# A nanobody against a pentatricopeptide repeat protein

A proline, its ring locked onto its own backbone, lies in an exposed loop of our target, a pentatricopeptide repeat-containing protein from Fagaceae (possibly a single domain of it). Other prolines sit beside it, and a helix bearing acidic side chains runs nearby. All structures and binding effects described here are calculated, with no measurement behind them.

Target sequence: MSELERQEEFALAVKVFKVIRKQDWYRPDAYLYKDLIISLAKCQKMDDAMQLWEDMRKENLFPDSQTYTEMIRGFLRQGSPADAMNIYEDMMKSPEPPEELPFRILLKGLLPHPLLRNRVKQDFEELFPERHVYDPPEEIFGLR

Starting nanobody, the binder: EVQLVESGGGLVQAGGSLRLSCVASGITLGSKYLAWYRQPPGNERDWVATIFKEYINYADSVKGRFTVSRDNAKNTLYLQMNSLEPEDTATYYCWDFQNDIWGQGTLVTVSS

A model of the two together, with the target as the first chain:
Amino acid sequence: MSELERQEEFALAVKVFKVIRKQDWYRPDAYLYKDLIISLAKCQKMDDAMQLWEDMRKENLFPDSQTYTEMIRGFLRQGSPADAMNIYEDMMKSPEPPEELPFRILLKGLLPHPLLRNRVKQDFEELFPERHVYDPPEEIFGLR
Amino acid sequence: EVQLVESGGGLVQAGGSLRLSCVASGITLGSKYLAWYRQPPGNERDWVATIFKEYINYADSVKGRFTVSRDNAKNTLYLQMNSLEPEDTATYYCWDFQNDIWGQGTLVTVSS
């Protein structure tokens, strides 16, 4: 996707979000919530993404694993590990069975935060006992 | 040789209570990710509740009425079902996520 197409996608997501927030009678379905939340998270509009997240939960709709992954990724990119952990705690209460990807994204982003990382690592190892968590050498912090 | 065996099902009047048990052999339930599902007659299996460490969650249809718990000393998962209604009639199954093992089920029938 070209940079212009990404900016157009982000602008559309913000525009649709503003329209939805003005409607008293319109209730998005789970697919629309998912698409908008993911788009907002990718463009770093995390406050707006959280607002739609709260609206979705008020309607008893739950995010899927992809939505959890992108919210976690979004907060980690913002340097907000506490907010990423809040999304993680909510994911652990999800009706859907655990999937590996959101854990791996979180464990990578928590490399600078060993106490939080160890907590998530213990949960991951218990849920997926045949999987290994990569504990990278020092060069990983420089992005290899 | 890993098995999960449910018990405690039966016929109960609406408004009544039952406690289901799921006893594990060949594995330790411990901190495993465990769930209860139910299959109403002629329908697909529906999720009921999940327990993993301190993380507990329930289907909206059973919140406030059902409680999941485990007793690691007895290697047993429980489902306490209160205020039962006819729509709770189903075969109830326990599930071990890590091993992908289901019990054989225990039938709960709630009469009006």

Numbering runs sequentially along each chain, without an antibody scheme. Each mutant edits the binder and is compared with the template, the best design so far.

## The proline loop and the acidic helix

We begin with F97→Y in CDR3, where the phenylalanine rests against target P97, P98 and F128. Should this edit be adopted, the target is predicted to be held more weakly. The tyrosine has no reliable placement. Its hydroxyl may be unwelcome among these nonpolar rings, and F97 stays.

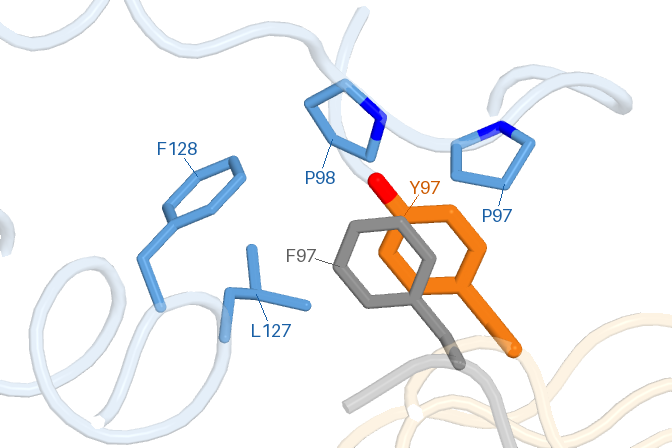
F97→Y near target P97, P98, L127 and F128, with the old side chain gray, the new one orange and target residues blue. In every panel, a dashed line is a polar contact in that particular model; the discussion ignores those that don't recur across predictions.

The next mutant pairs Y33→F with N57→S. In CDR1, Y33 lies against target P98 and L127; in CDR2, N57 touches target K93 and hydrogen-bonds to its backbone. Predicted binding stays about level, so the template is unchanged. Both replacements keep those contacts, suggesting that the tyrosine hydroxyl is dispensable and that serine can stand in for asparagine. Binder K53, Y55 and D60 add contacts to target E126, D123 and N60, respectively, without evident benefit.

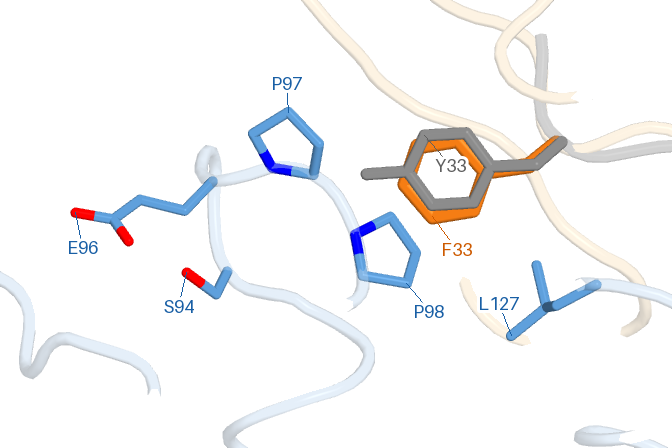
Y33→F near target S94, E96, P97, P98 and L127.

K53→M removes a CDR2 lysine that forms salt bridges with target D123 and E126. In the modelled complex, the change is roughly affinity-neutral and is not kept. Methionine lies against both acids, while binder Y55 gains a hydrogen bond to target D123 and binder Q98 loses touch with target L127. A long, flexible side chain seems sufficient here, perhaps because water weakens exposed salt bridges.

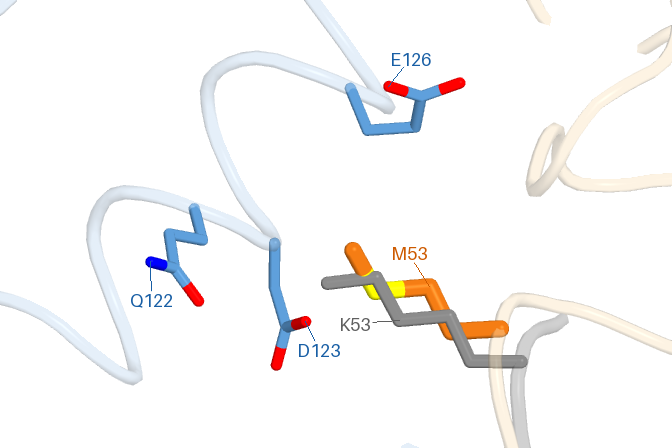
K53→M near target Q122, D123 and E126.

F97→L replaces the ring that meets target P97, P98 and F128 with a branched side chain. Our model suggests that this hinders recognition, so F97 remains. The leucine's position is uncertain, but hydrophobicity alone appears insufficient: prolines often favor a flat aromatic face.

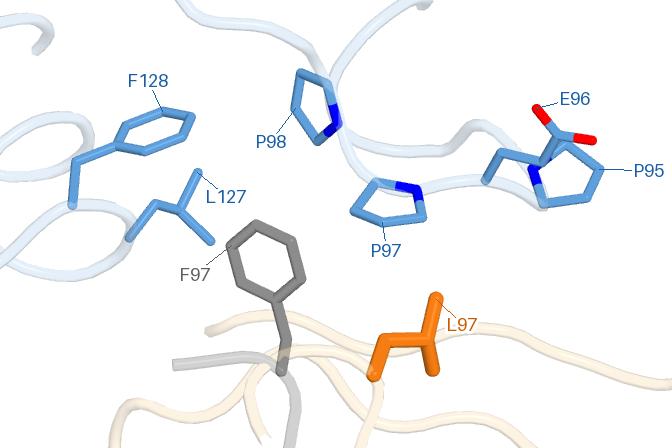
F97→L near target P95, E96, P97, P98, L127 and F128.

Two CDR1 edits come together in S31→G and Y33→L. The serine hydrogen-bonds to target E126, and the tyrosine covers target P98 and L127. If both were made, binding would probably be much the same, and neither is carried forward. Glycine only grazes E126, whereas leucine preserves the tyrosine's packing. Unless the edits offset each other, neither the serine's bond nor a ring at binder position 33 is essential.

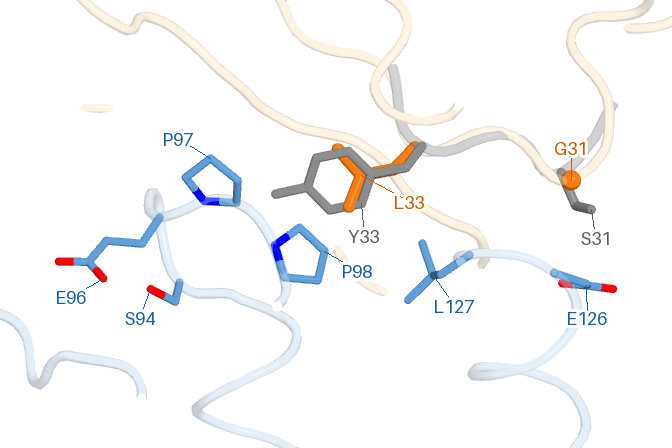
Y33→L and S31→G near target S94, E96, P97, P98, E126 and L127.

F52→S shrinks a CDR2 residue that nestles among target M92, D123, E126 and L127. With this edit, the target is expected to be held more weakly, and the template stands. No dependable binding geometry emerges. Serine probably leaves bare the nonpolar surface of M92 and L127 that the ring covers.

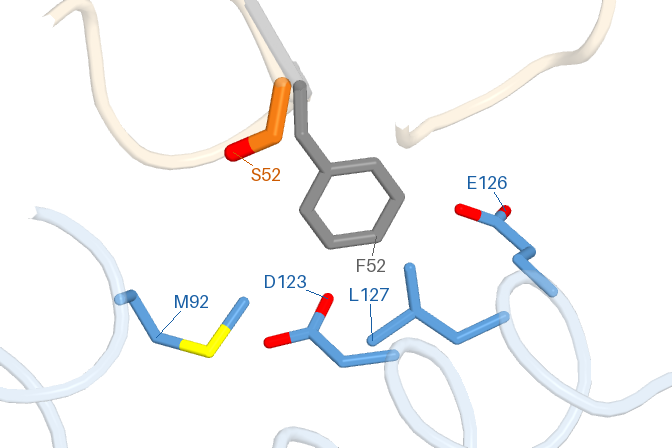
F52→S, overlaid on the template's pose, near target M92, D123, E126 and L127.

## The helix end and the cleft beside it

In CDR3, Q98→L replaces a glutamine that hydrogen-bonds to the backbone of target E126 and touches target L127. Predicted binding goes up, and this mutant becomes the template. Leucine gives up those contacts and settles against target P129. A nonpolar contact may repay the lost bond in this setting, though the contacts alone do not establish why.

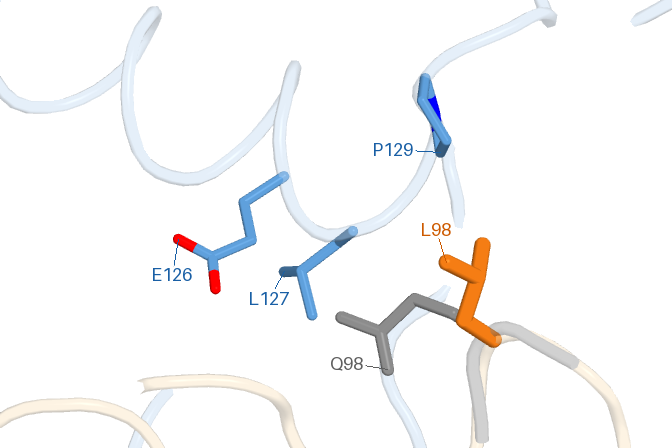
Q98→L near target E126, L127 and P129.

Y33→H puts a different ring where tyrosine meets target P98 and L127. For the complex, this is computed to be an affinity-reducing change, and it is dropped. Histidine touches the same residues, so the contacts offer no explanation. Perhaps its compact, polar ring is costly to bury without a hydrogen-bond partner in reach.

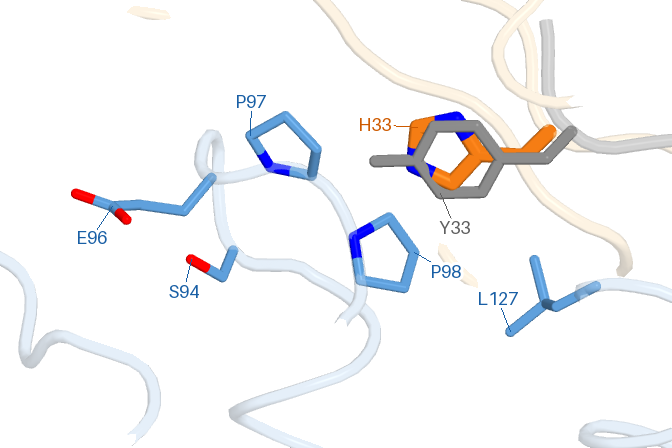
Y33→H near target S94, E96, P97, P98 and L127.

F52→W enlarges the ring seated among target M92, D123, E126 and L127. Our model suggests that this severely hinders recognition, so F52 is retained. The mutant finds no convincing pose. With serine also disfavored, the space seems closely matched to phenylalanine, and an indole may crowd it.

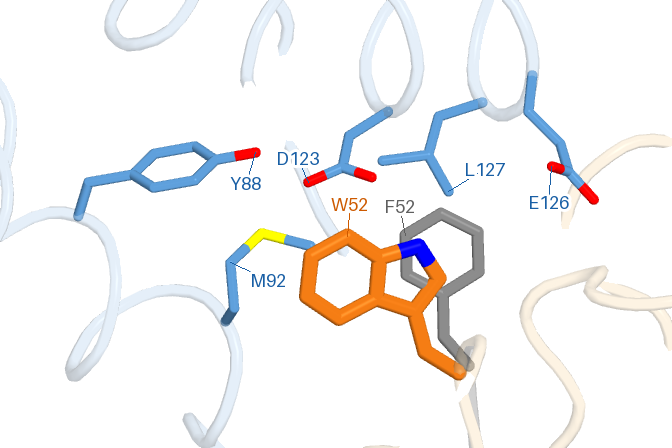
F52→W, overlaid on the template's pose, near target Y88, M92, D123, E126 and L127.

Y33→R brings a long, charged side chain to the tyrosine's place against target P98 and L127. If this edit were made, binding would probably be improved, and the template now takes R33 alongside L98. Arginine keeps the packing and adds hydrogen bonds to the backbone of target M92, S94 and E96. Its hydrocarbon stem likely does the job of tyrosine, phenylalanine or leucine, while its tip reaches carbonyl oxygens that histidine does not.

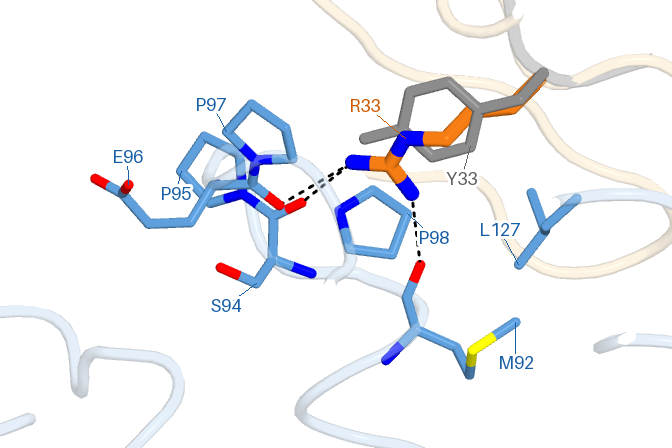
Y33→R near target M92, S94, P95, E96, P97, P98 and L127.

## The CDR2 face and its surroundings

F52→Y and Y55→N arrive together. F52 contacts target M92, D123, E126 and L127, while Y55 now leans on target M92 and hydrogen-bonds to target D123. Should the pair be adopted, the model expects a far weaker hold, so both are set aside. Neither side chain can be placed with confidence. An added hydroxyl may crowd position 52, and asparagine may fall short of Y55's partners, but we cannot divide the blame.

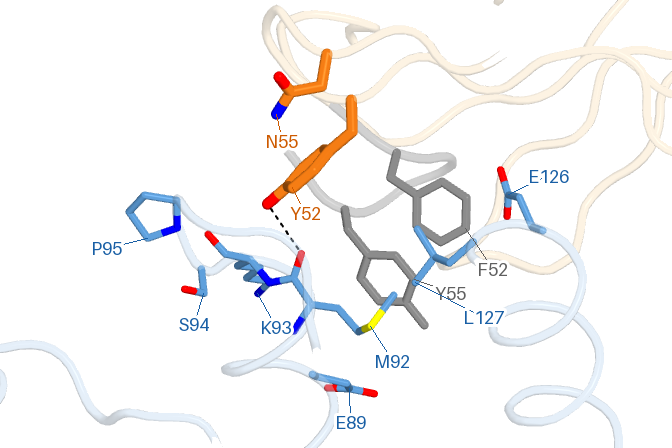
F52→Y and Y55→N near target E89, M92, K93, S94, P95, E126 and L127.

F52→L with F97→V makes both phenylalanines aliphatic. The first sits between target M92 and the acidic helix; the second now touches target P97, P98, L127 and F128. Predicted binding goes down sharply, and the template is unchanged. The docking is unresolved. Lost aromatic surface is a plausible cause, consistent with earlier single edits, although either change could dominate.

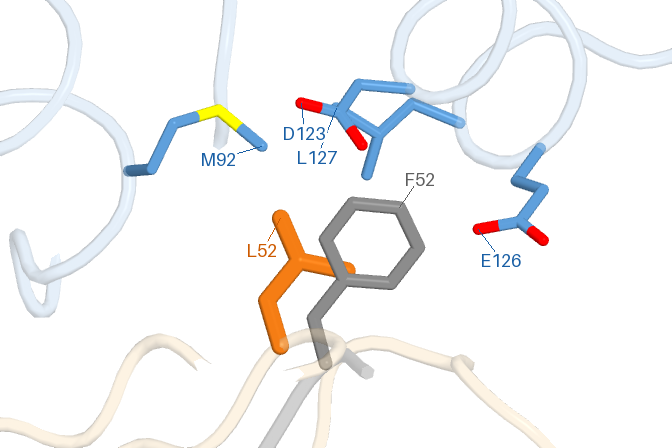
F52→L near target M92, D123, E126 and L127.

The next mutant combines T28→S, at a CDR1 position with no lasting target contact, and L98→Q, which undoes the edit that placed leucine against target P129. In the modelled complex, the pair is affinity-enhancing and becomes the template. S28 likewise makes no stable contact, and Q98 regains its bond to the backbone of target E126 and its packing against L127. Binder S31 loses its hydrogen bond to target E126, and binder R33 its bond to target M92.

The contacts do not explain why opposite swaps at position 98 each accompany a gain. The arrival of R33 may have changed the preference, or S28 may act indirectly; no mutant separates these possibilities.

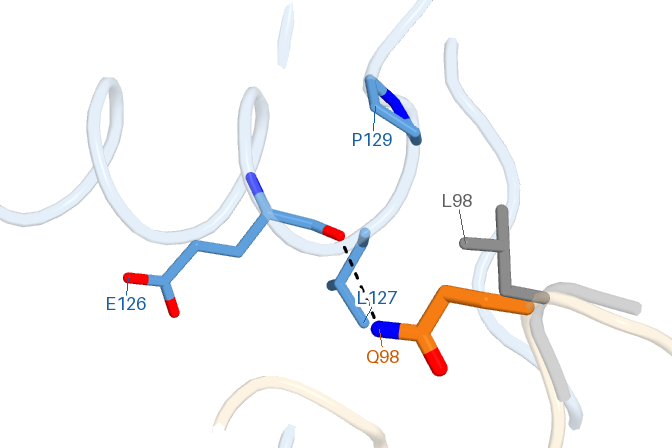
L98→Q near target E126, L127 and P129.

K53→Y and N57→E alter the lysine paired with target D123 and E126 and the asparagine bonded to the backbone of target K93. Our model suggests that together they greatly hinder recognition, and neither is kept. No trustworthy pose results. Tyrosine may be too bulky where lysine and methionine fit, and glutamate cannot donate a side-chain hydrogen bond as asparagine and serine can. Either could be responsible.

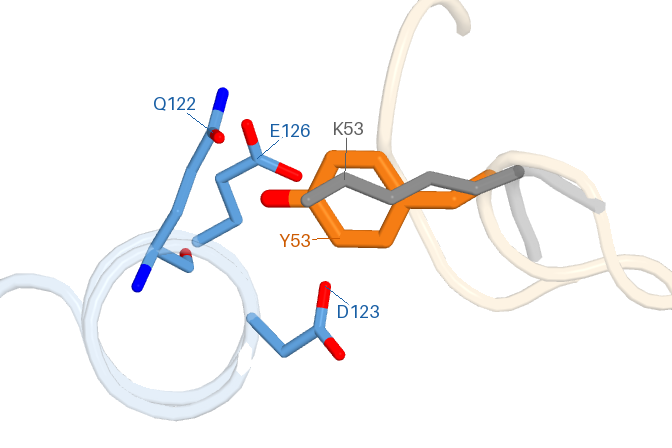
K53→Y, overlaid on the template's pose, near target Q122, D123 and E126.

## The backbone of the proline loop

R33→N shortens the residue that now hydrogen-bonds to the backbone of target S94 and lies across target P98 and L127. If this edit were made, binding would probably be badly compromised, so R33 stays. Asparagine has no settled position. Short and polar, it likely supplies neither arginine's reach nor the nonpolar cover of the other tolerated residues.

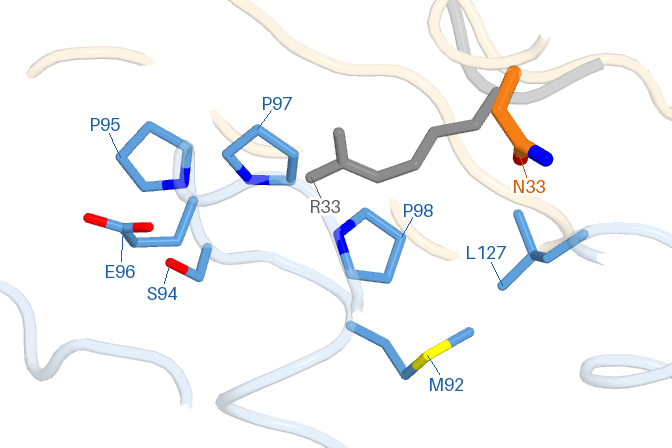
R33→N, overlaid on the template's pose, near target M92, S94, P95, E96, P97, P98 and L127.

R33→Q with F97→M changes both the arginine bonded to target S94 and the ring against target P97, P98, L127 and F128. Should these edits be adopted, the predicted hold is much weaker, and the template is retained. Glutamine merely brushes the loop and target M92 and L127. Methionine shifts toward target P95, E96 and P97, away from P98, L127 and F128. Both losses could contribute.

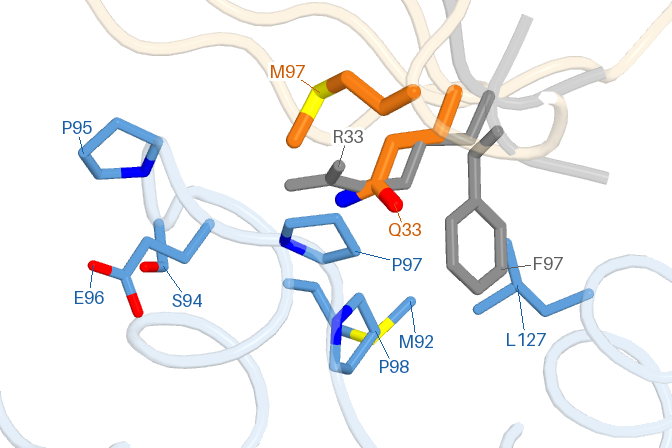
R33→Q and F97→M near target M92, S94, P95, E96, P97, P98 and L127.

## What this target wants

The best design overall carries T28→S and Y33→R, with position 98 back at glutamine. It is predicted to bind far better than the start, with moderate confidence in the modelled interface.

Final sequence: EVQLVESGGGLVQAGGSLRLSCVASGISLGSKRLAWYRQPPGNERDWVATIFKEYINYADSVKGRFTVSRDNAKNTLYLQMNSLEPEDTATYYCWDFQNDIWGQGTLVTVSS

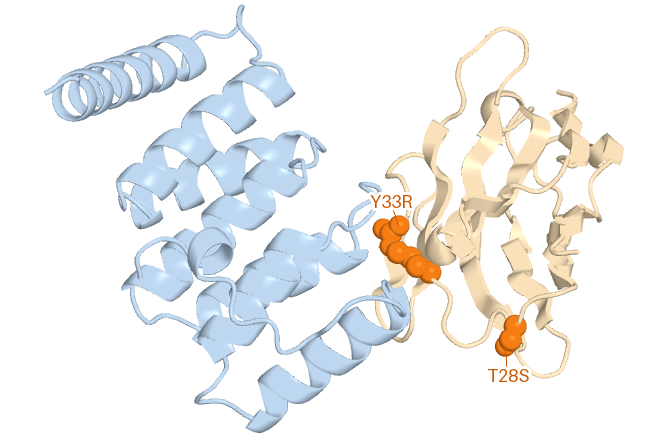
The final complex, with the target pale blue, the binder pale orange and side chains that differ from the start as orange spheres.

The predictions favor phenylalanine at binder position 52, against target M92, L127 and the helix acids, and at binder position 97, against target P97, P98 and F128. At binder position 33 they favor arginine, which combines nonpolar packing with a bond to the loop backbone. Tyrosine, phenylalanine and leucine appear to be workable but lesser choices there.

Around this core, the models accept flexible lysine or methionine at binder position 53 and a small hydrogen-bond donor at 57. Binder Y55 stays against target M92 and D123, though it is never edited alone. The choice between glutamine and leucine at 98 may depend on the rest of the binder. Binder W47 and W95 touch target P95 and P97, respectively, but are untested.

The predictions argue against shrinking, enlarging or adding a hydroxyl to either phenylalanine, against shorter polar residues at 33, and against combining a bulky ring at 53 with an acid at 57.